# Fitting a nanobody to the helical face of FlaF

How does a binder grip a surface where greasy side chains lie among small hydroxyl groups and charges of both signs? It has to cover the hydrophobic patches without cutting polar groups off from water and leaving them unpaired. This is the problem posed by a helical face of the flagellar biosynthesis regulator FlaF from Fodinicurvata.

Target sequence: MTDSISPSMSKAYLNAYAQAQSMRSVRSREADIFRRVIWGLKEARKSGERMQTVRAISDARRLWGVVHDSVVHPENHYPDQLKASLASIALTVLREVQSEEPDLDFLISVTASVGEGLDDAPSSSSAENS

Starting nanobody: QVQLQESGGGLVQPGGSLRLSCAASGFTPSIISMRWYRQAPGEEREFVAFIFIISGLTNYADSVKGRFTISRDNGKNTLYLQMNSLKPEDTAVYFCVADGPYYPPSWGQGTQVTVSS

A model of the two together, with the target as the first chain:
């Protein structure tokens, strides 16, 4: 078994896939939800308030539950490798939010990585290489 | 289960570099992501970086972004952390962590990094 990591599974890959999947309102709405969850996690980290932290983690749990359910749905026809990639990310995050003391920095970093992929996808303009 | 062993720590001057290694053994096919954490004396442990195995997705804590790089060795089940432009604030014990979907995270015992003039 190889342990190599394919460069195509990077943030750029997630961005390109999101663009191919949906170019319009679904992608934009998904990005907005990610931004709201990231903002809530950052505000909870900044404040240190327990109830704000509980709410932010609950929101992250709901978002990632939806991501997981989407990629394991029988009618999801994404390539198997992409489904495995997104499922592994979602499972890791869902385990973290269920721990006794979830790591806000880790949750912010993972959620931002995926959310930035949704934001950075070229919209209706010509292909843009970066 | 999975066993993790960190190495590569040591004493280095500010501005210097170190490369940490984390060798994974045991039931390594169960690993789906790996992370680096650090803990300074009297502090809570702190997330440093992650890598997801299948996607290759990586990211970093803001405090180390641009200076640290997480990577894996093909075929060796070894995780690396390249640390450049080291600062006294990076002084800590660094831990390797491996996640699987069905087991609690596995932690290494840590390796000490000391940045001092």
């Amino acid at each position: 078994m190889t342990d190599s990591i394919s460069p195509s599974m990077s943030k750029a890959y997630l961005n390109a896939y999101a663009q191919a999947q949906s170019m319009r309102s679904v992608r934009s709405r998904e990005a907005d939800i990610f931004r709201r969850v990231i903002w809530g996690l950052k505000e909870a980290r900044k404040s240190g308030e327990r109830m704000q932290t509980v709410r932010a983690i609950s929101d992250a749990r709901r978002l990632w539950g939806v991501v997981h359910d989407s990629v394991v749905h029988p009618e999801n026809h994404y390539p198997d490798q992409l489904k495995a990639s997104l499922a592994s990310i979602a499972l890791t995050v869902l385990r973290e939010v269920q721990s006794e003391e979830p790591d806000l920095d880790f949750l912010i970093s993972v959620t931002a990585s995926v959310g930035e992929g949704l934001d950075d996808a070229p919209s209706s303009s010509s292909a843009e290489n970066s | 289960q999975v066993q993790l062993q960190e190495s590569g720590g040591g004493l280095v001057q500010p501005g210097g570099s170190l490369r940490l290694s984390c060798a994974a053994s045991g039931f390594t096919p169960s690993i789906i992501s790996m992370r680096w954490y650090r803990q300074a004396p009297g502090e809570e442990r702190e997330f440093v970086a992650f890598i997801f195995i299948i996607s290759g997705l990586t990211n970093y804590a803001d405090s180390v972004k641009g200076r640290f790089t997480i990577s894996r060795d093909n075929g060796k089940n070894t995780l690396y952390l390249q640390m450049n432009s080291l600062k006294p604030e990076d002084t800590a014990v660094y831990f390797c962590v491996a996640d699987g979907p069905y087991y609690p995270p596995s932690w290494g015992q840590g390796t000490q990094v000391t940045v001092s003039s």

All structures and effects described here are model predictions, untested by experiment. Residues are numbered sequentially along each chain, not by an antibody scheme. Every mutation is in the binder, and each mutant is compared with the running best, initially the starting nanobody.

## D99L/Y103H

In the binder's CDR3 loop, Asp99 rests against target Thr92, and Tyr103 makes a backbone hydrogen bond with target Arg95. What is the likely effect of D99L/Y103H?

Likely a large loss in binding. The mutant has no reliable placement on FlaF, so contacts cannot show which mutation is responsible. The starting nanobody remains the running best.

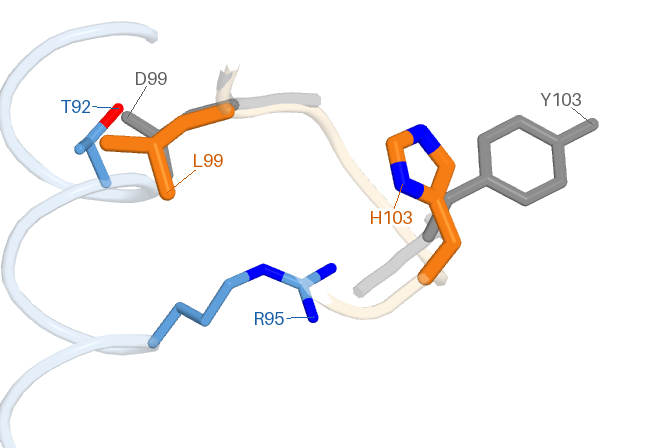
D99L/Y103H is overlaid on the earlier pose near target Thr92 and Arg95, with old side chains gray, new ones orange and target residues blue. Here and below, any dashes link polar atoms that lie close in one sampled model; the description keeps to bonds found in a majority of the models.

## I32D/G100I

Binder Ile32, in CDR1, lies against target Ser88, while Gly100 in CDR3 has a backbone hydrogen bond to target Arg95. Is the binder improved by I32D/G100I?

It appears so, by a wide predicted margin, and both mutations are carried forward. Asp32 hydrogen-bonds to Ser88 and forms a salt bridge with Arg95, which Ile100 only grazes. Binder Phe52 loses contact with Ser88, and binder Pro101 loses its backbone bond to Arg95. A carboxylate that pairs with both a hydroxyl and a positive charge plausibly explains the gain, though neither mutation is tested alone.

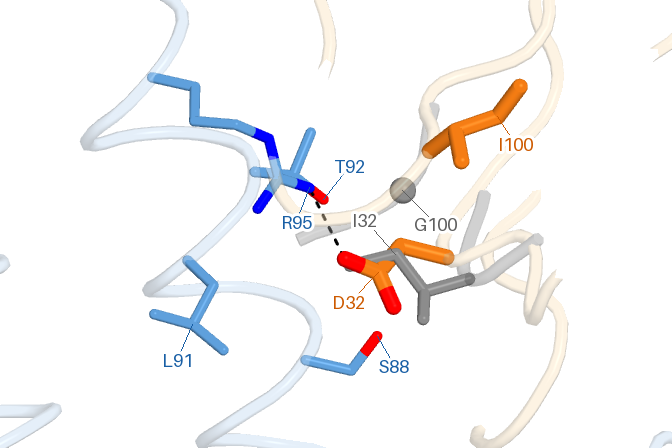
I32D/G100I is shown with target Ser88, Leu91, Thr92 and Arg95.

## F52W

Binder Phe52, in CDR2, nestles against target Ile89, Thr92 and Val110. Is F52W deleterious to binding?

Yes, it is predicted to be severely so, and Phe52 stays. No trustworthy complex emerges. Tryptophan is also aromatic, which suggests that its larger ring system fits this patch poorly.

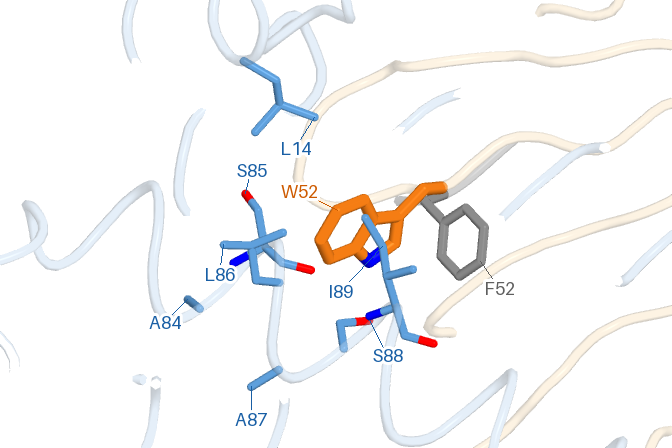
F52W is overlaid on the earlier pose near target Ser85, Ser88 and Ile89.

## S55D/Y103G

Binder Ser55, in CDR2, contacts target Ser85, and binder Tyr103 now only brushes target Arg95. What is the likely effect of S55D/Y103G?

Likely a gain in binding, making this the running best. Asp55 still lies against Ser85, Gly103 has no lasting target contact, and binder Asn59 gains a hydrogen bond to the backbone of target Ser109. The mutated residues' own contacts do not explain the gain.

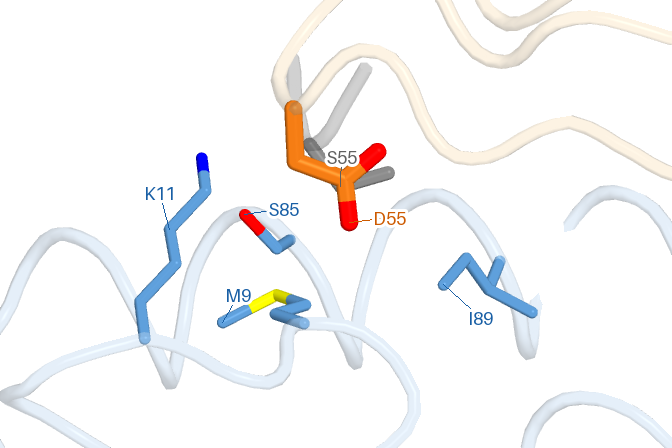
S55D is shown with target Met9, Lys11, Ser85 and Ile89.

## F52E/D55W

Binder Phe52 covers target Ile89, Thr92 and Val110, while binder Asp55 meets target Ser85. Does F52E/D55W improve the binder?

It appears not; predicted binding worsens sharply, and the pair is dropped. The mutant finds no dependable docking position. Burying glutamate against hydrophobic side chains would be costly, but the bulky tryptophan may contribute too.

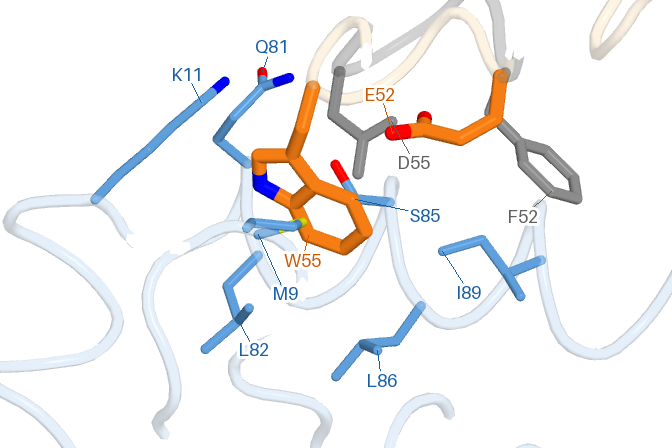
F52E/D55W is overlaid on the earlier pose near target Leu82, Ser85 and Ile89.

## D55F/I100L

In the running best, Asp55 touches target Ser85, and Ile100 has a backbone hydrogen bond to target Arg95. Is D55F/I100L deleterious?

Yes, strongly so in the prediction, and neither mutation is kept. The new contacts are too uncertain to read. Position 55 may tolerate a large aromatic group poorly, or leucine's different branching may disturb CDR3.

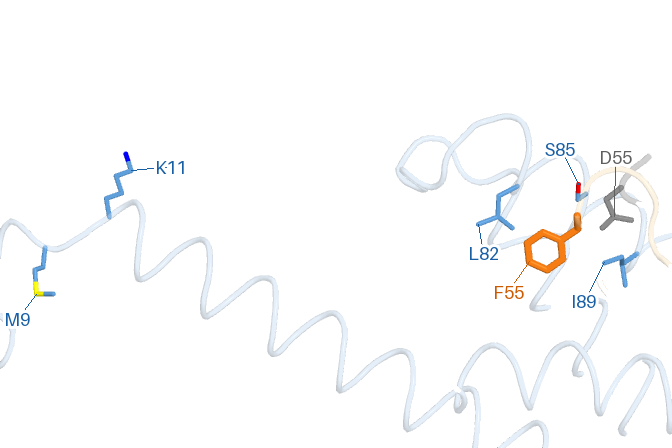
D55F is shown with target Lys11, Leu82, Ser85 and Ile89.

## F52I/G103S

Binder Phe52 presses against target Ile89, Thr92 and Val110, whereas binder Gly103 has no steady partner. What is the likely effect of F52I/G103S?

Likely a large loss in binding, so the running best stands. No well-defined complex is obtained. Isoleucine is hydrophobic, but its branched shape may be a poor substitute for a flat ring. Losing glycine's flexibility could also matter.

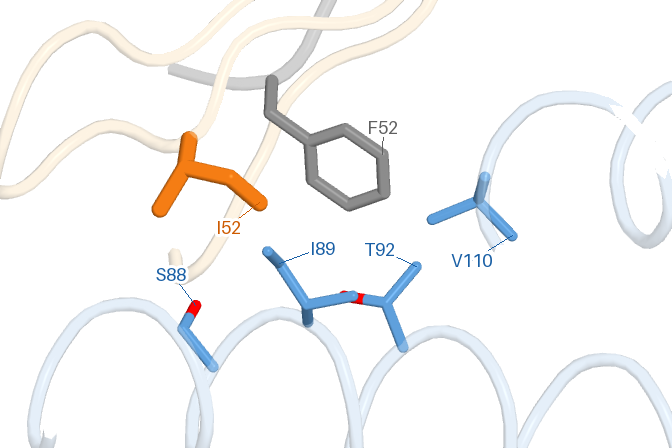
F52I is shown with target Ser88, Ile89, Thr92 and Val110.

## F52V/G103A

Here valine replaces the same binder ring over target Ile89, Thr92 and Val110, and alanine replaces the unengaged Gly103. Is the binder improved by F52V/G103A?

It appears not; modelled binding is far worse, and the mutant is set aside. Its placement is unresolved. Valine is probably too short to span the patch, although an effect of Ala103 cannot be excluded.

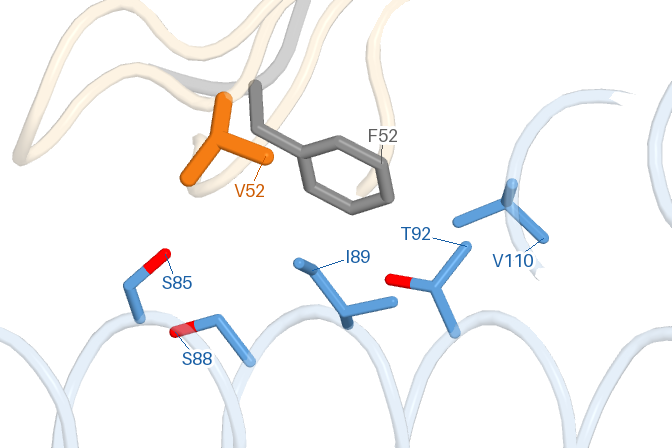
F52V is shown with target Ser85, Ser88, Ile89, Thr92 and Val110.

## R35V

Binder Arg35, in CDR1, forms a salt bridge with target Glu96 and leans on target Phe106. Is R35V deleterious to binding?

Yes, the predicted harm is large, and Arg35 is retained. The mutant cannot be placed with any certainty. Valine has neither the charge to pair with Glu96 nor arginine's reach, which likely accounts for the loss.

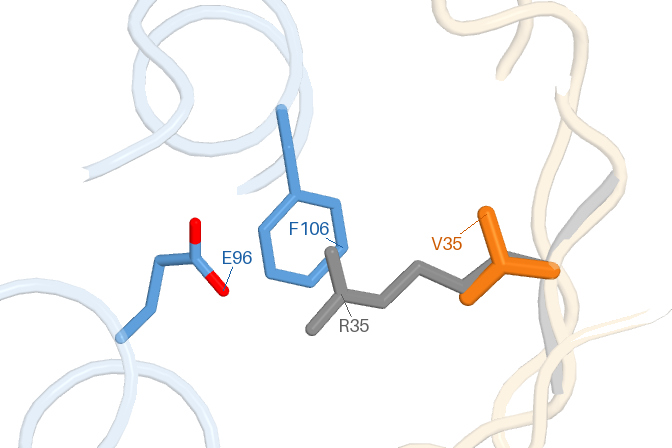
R35V is overlaid on the earlier pose beside target Glu96 and Phe106.

## P101R

Binder Pro101, in CDR3, again shows a backbone hydrogen bond to target Arg95 in the running best. What is the likely effect of P101R?

Likely a gain in binding, and the mutation is carried forward. Arg101 lies against target Leu91. Arginine's long hydrocarbon stem can cover a hydrophobic neighbor while its charged tip stays in water, which may be the benefit here. Releasing proline's backbone constraint might also help.

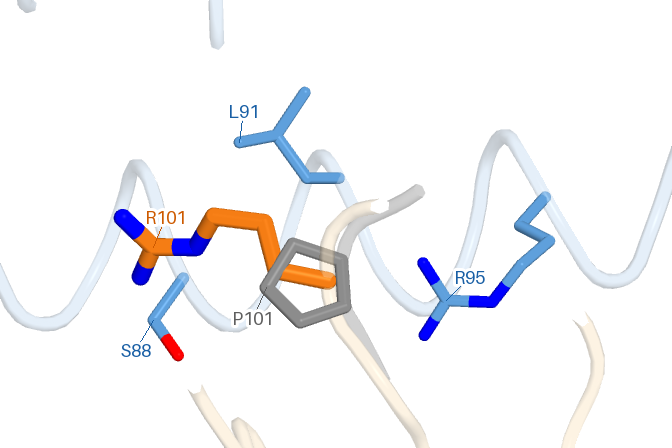
P101R is shown with target Ser88, Leu91 and Arg95.

## D55S/P105K

Binder Asp55 sits against target Ser85, and binder Pro105, in CDR3, has no persistent target contact. Does D55S/P105K improve the binder?

It appears so; predicted binding improves, and this becomes the running best. Lys105 forms a salt bridge with target Glu96, while the restored Ser55 only skims target Ser85 and Ile89. The bridge from binder Asp32 to target Arg95, which varies between models, reappears. The new charge pair is the likeliest cause, though its effect is not isolated.

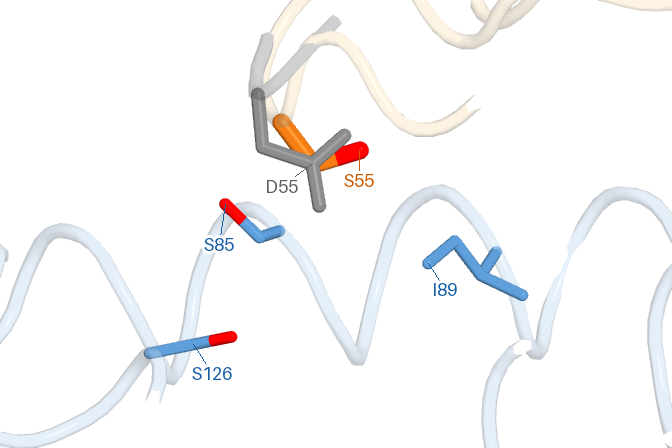
D55S is shown with target Ser85, Ile89 and Ser126.

## S33A/R101G

Binder Ser33, in CDR1, grazes target Thr92. Binder Arg101 contacts target Leu91 and makes a backbone hydrogen bond with target Arg95. Is S33A/R101G deleterious?

No, it is predicted to be about neutral, and the running best is unchanged. Gly101 keeps the backbone bond but loses Leu91, and Ala33 has no stable contact. Binder Asp32 loses its packing against target Ser88, and binder Asp99 comes near the like-charged target Glu96. These changes look unfavorable, so the contacts do not explain the tie.

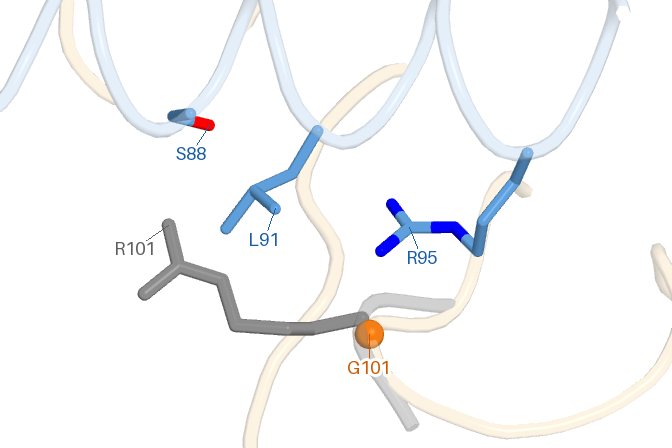
R101G is shown with target Ser88, Leu91 and Arg95.

## R35Q/N59E

Binder Arg35 engages target Glu96 and Phe106. Binder Asn59, in CDR2, hydrogen-bonds to target Ser109, including its backbone, and Ser113. What is the likely effect of R35Q/N59E?

Likely a large loss in binding, and the pair is discarded. No credible bound arrangement results. Glutamine cannot form a salt bridge, and glutamate lacks asparagine's hydrogen-bond donor, so either mutation could be responsible.

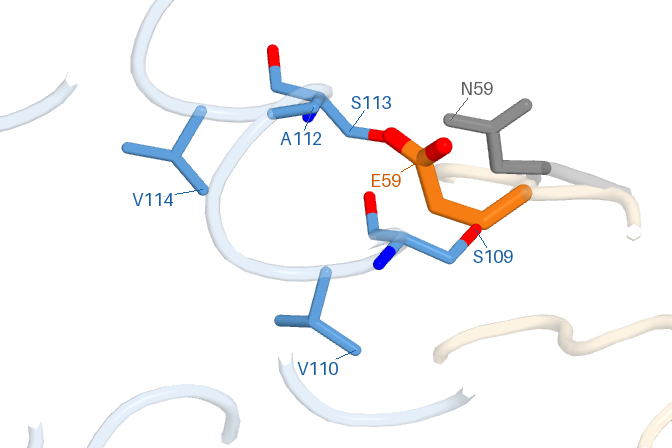
N59E is overlaid on the earlier pose near target Ser109, Val110 and Ser113.

## F50M/N59Y

Binder Phe50, in CDR2, lies across target Phe106, Ser109 and Val110, and binder Asn59 bonds to target Ser109 and Ser113. Is the binder improved by F50M/N59Y?

It appears not; computed binding falls steeply, and the running best stays. The mutant's position on FlaF is uncertain. Methionine may cover the patch less well than a ring, and tyrosine may be too large for asparagine's place beside the serines.

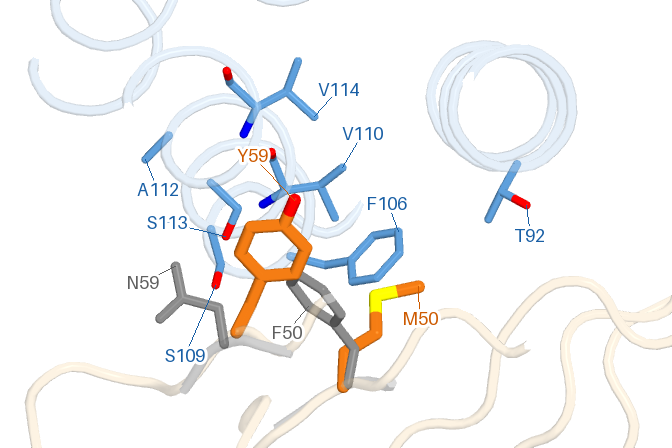
F50M/N59Y is overlaid on the earlier pose near target Phe106, Ser109, Val110 and Ser113.

## S55N/D99A

Binder Ser55 lightly contacts target Ser85 and Ile89, and binder Asp99 rests on target Thr92. Is S55N/D99A deleterious to binding?

Yes, it is predicted to be highly deleterious and is not kept. Asn55 settles against Ser85, but Ala99 loses steady contact. Binder Ile54 now touches target Ser88, while binder Asp32 loses both its hydrogen bond and its packing there. Asp99 may help organize the surrounding loops, though it is never mutated alone.

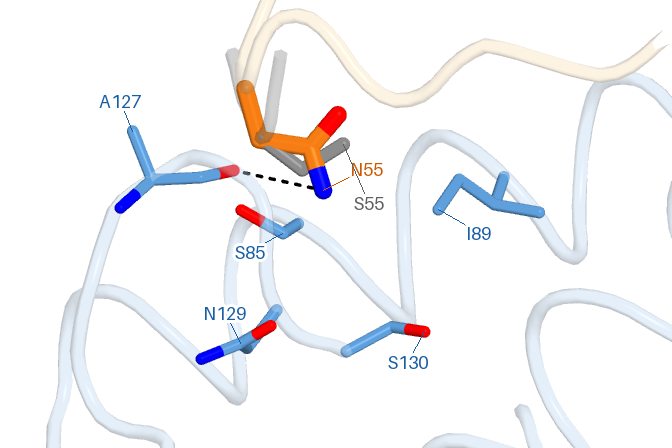
S55N is shown with target Ser85, Ile89, Ala127 and Asn129.

## F52S/R101S

Binder Phe52 covers target Ile89, Thr92 and Val110, and binder Arg101 meets target Leu91 and Arg95. What is the likely effect of F52S/R101S?

Likely a large loss in binding, leaving the running best in place. The nanobody shifts: Ser52 hydrogen-bonds to target Ser88, and Ser101 keeps only the backbone bond to Arg95. Binder Ser55, Leu57 and Asn59 gain contact with target Ser85, Ile89 and Val110, respectively, but binder Asp32 leaves Ser88 and binder Phe50 leaves target Ser109. The new contacts apparently cannot make up for these losses and the missing ring.

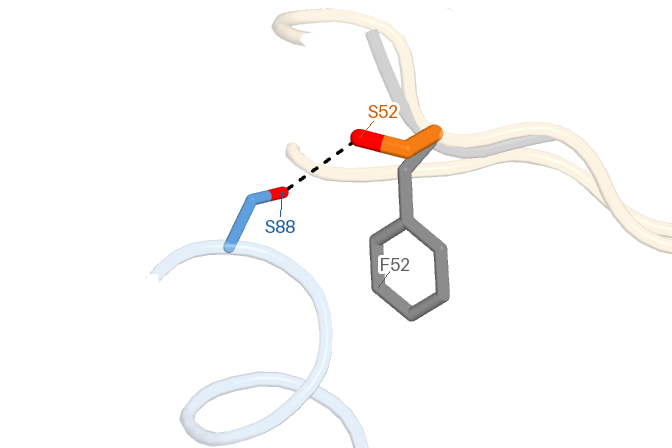
F52S is shown beside target Ser88, with the old binder overlaid on the new pose.

## S33A/I54R

Binder Ser33 brushes target Thr92, and binder Ile54, in CDR2, rests against target Ala84 and Ser85. Does S33A/I54R improve the binder?

It appears not; predicted binding hardly changes, and the running best stands. Ala33 still brushes Thr92, Arg54 keeps only Ala84, and binder Arg101 comes close to the like-charged target Arg95. Position 54 may be exposed enough to accommodate a charge.

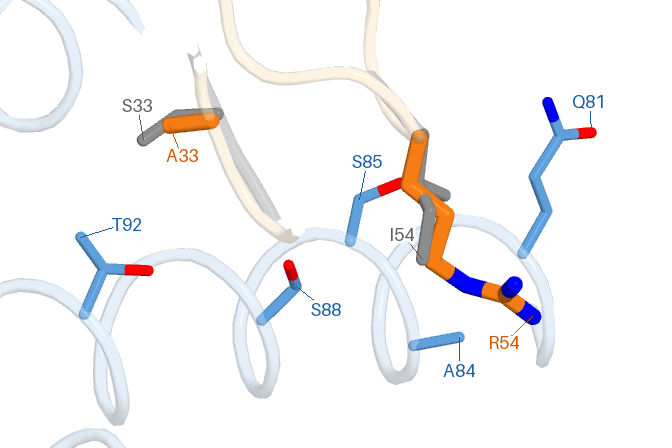
S33A/I54R is shown with target Gln81, Ala84, Ser85, Ser88 and Thr92.

## I32D/G100I/P101R/Y103G/P105K

Which design is best overall? It is the one carrying these five mutations, with position 55 back at serine. It is predicted to bind far better than the starting nanobody, and its interface is modelled with confidence.

Final sequence: QVQLQESGGGLVQPGGSLRLSCAASGFTPSIDSMRWYRQAPGEEREFVAFIFIISGLTNYADSVKGRFTISRDNGKNTLYLQMNSLKPEDTAVYFCVADIRYGPKSWGQGTQVTVSS

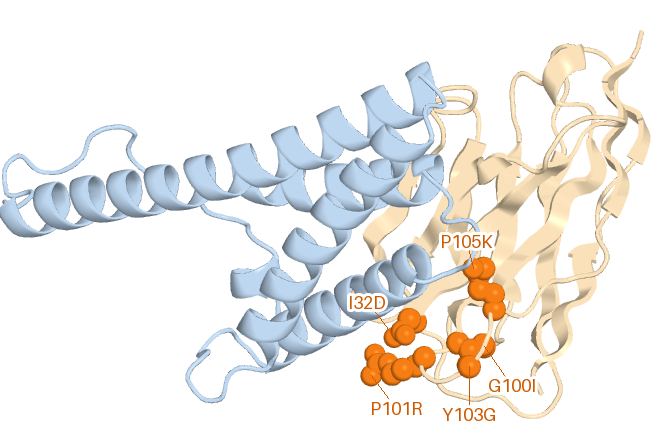
The whole final complex is shown with FlaF pale blue, the nanobody pale orange and side chains that differ from the start as orange spheres.

What does this target want from a binder? The predictions favor an aromatic center, with binder Phe52 over target Ile89, Thr92 and Val110, and binder Phe50 and the unvaried Phe47 against target Phe106. Around it they favor complementary charges: binder Asp32 for target Arg95 and Ser88, and binder Arg35 and Lys105 for target Glu96. Hydrogen bonds run from binder Asn59 to target Ser109 and Ser113, and from the unvaried binder Tyr37 to target Asp103.

At binder position 101, arginine is favored over proline, but glycine does about as well alongside S33A, so the contact with target Leu91 looks dispensable. Binder positions 33 and 54 also seem tolerant.

The predictions argue most directly against replacing binder Phe52 or Arg35. On the less certain evidence of paired mutations, they also disfavor large aromatics at position 55 and the removal of binder Phe50, Asn59 or Asp99.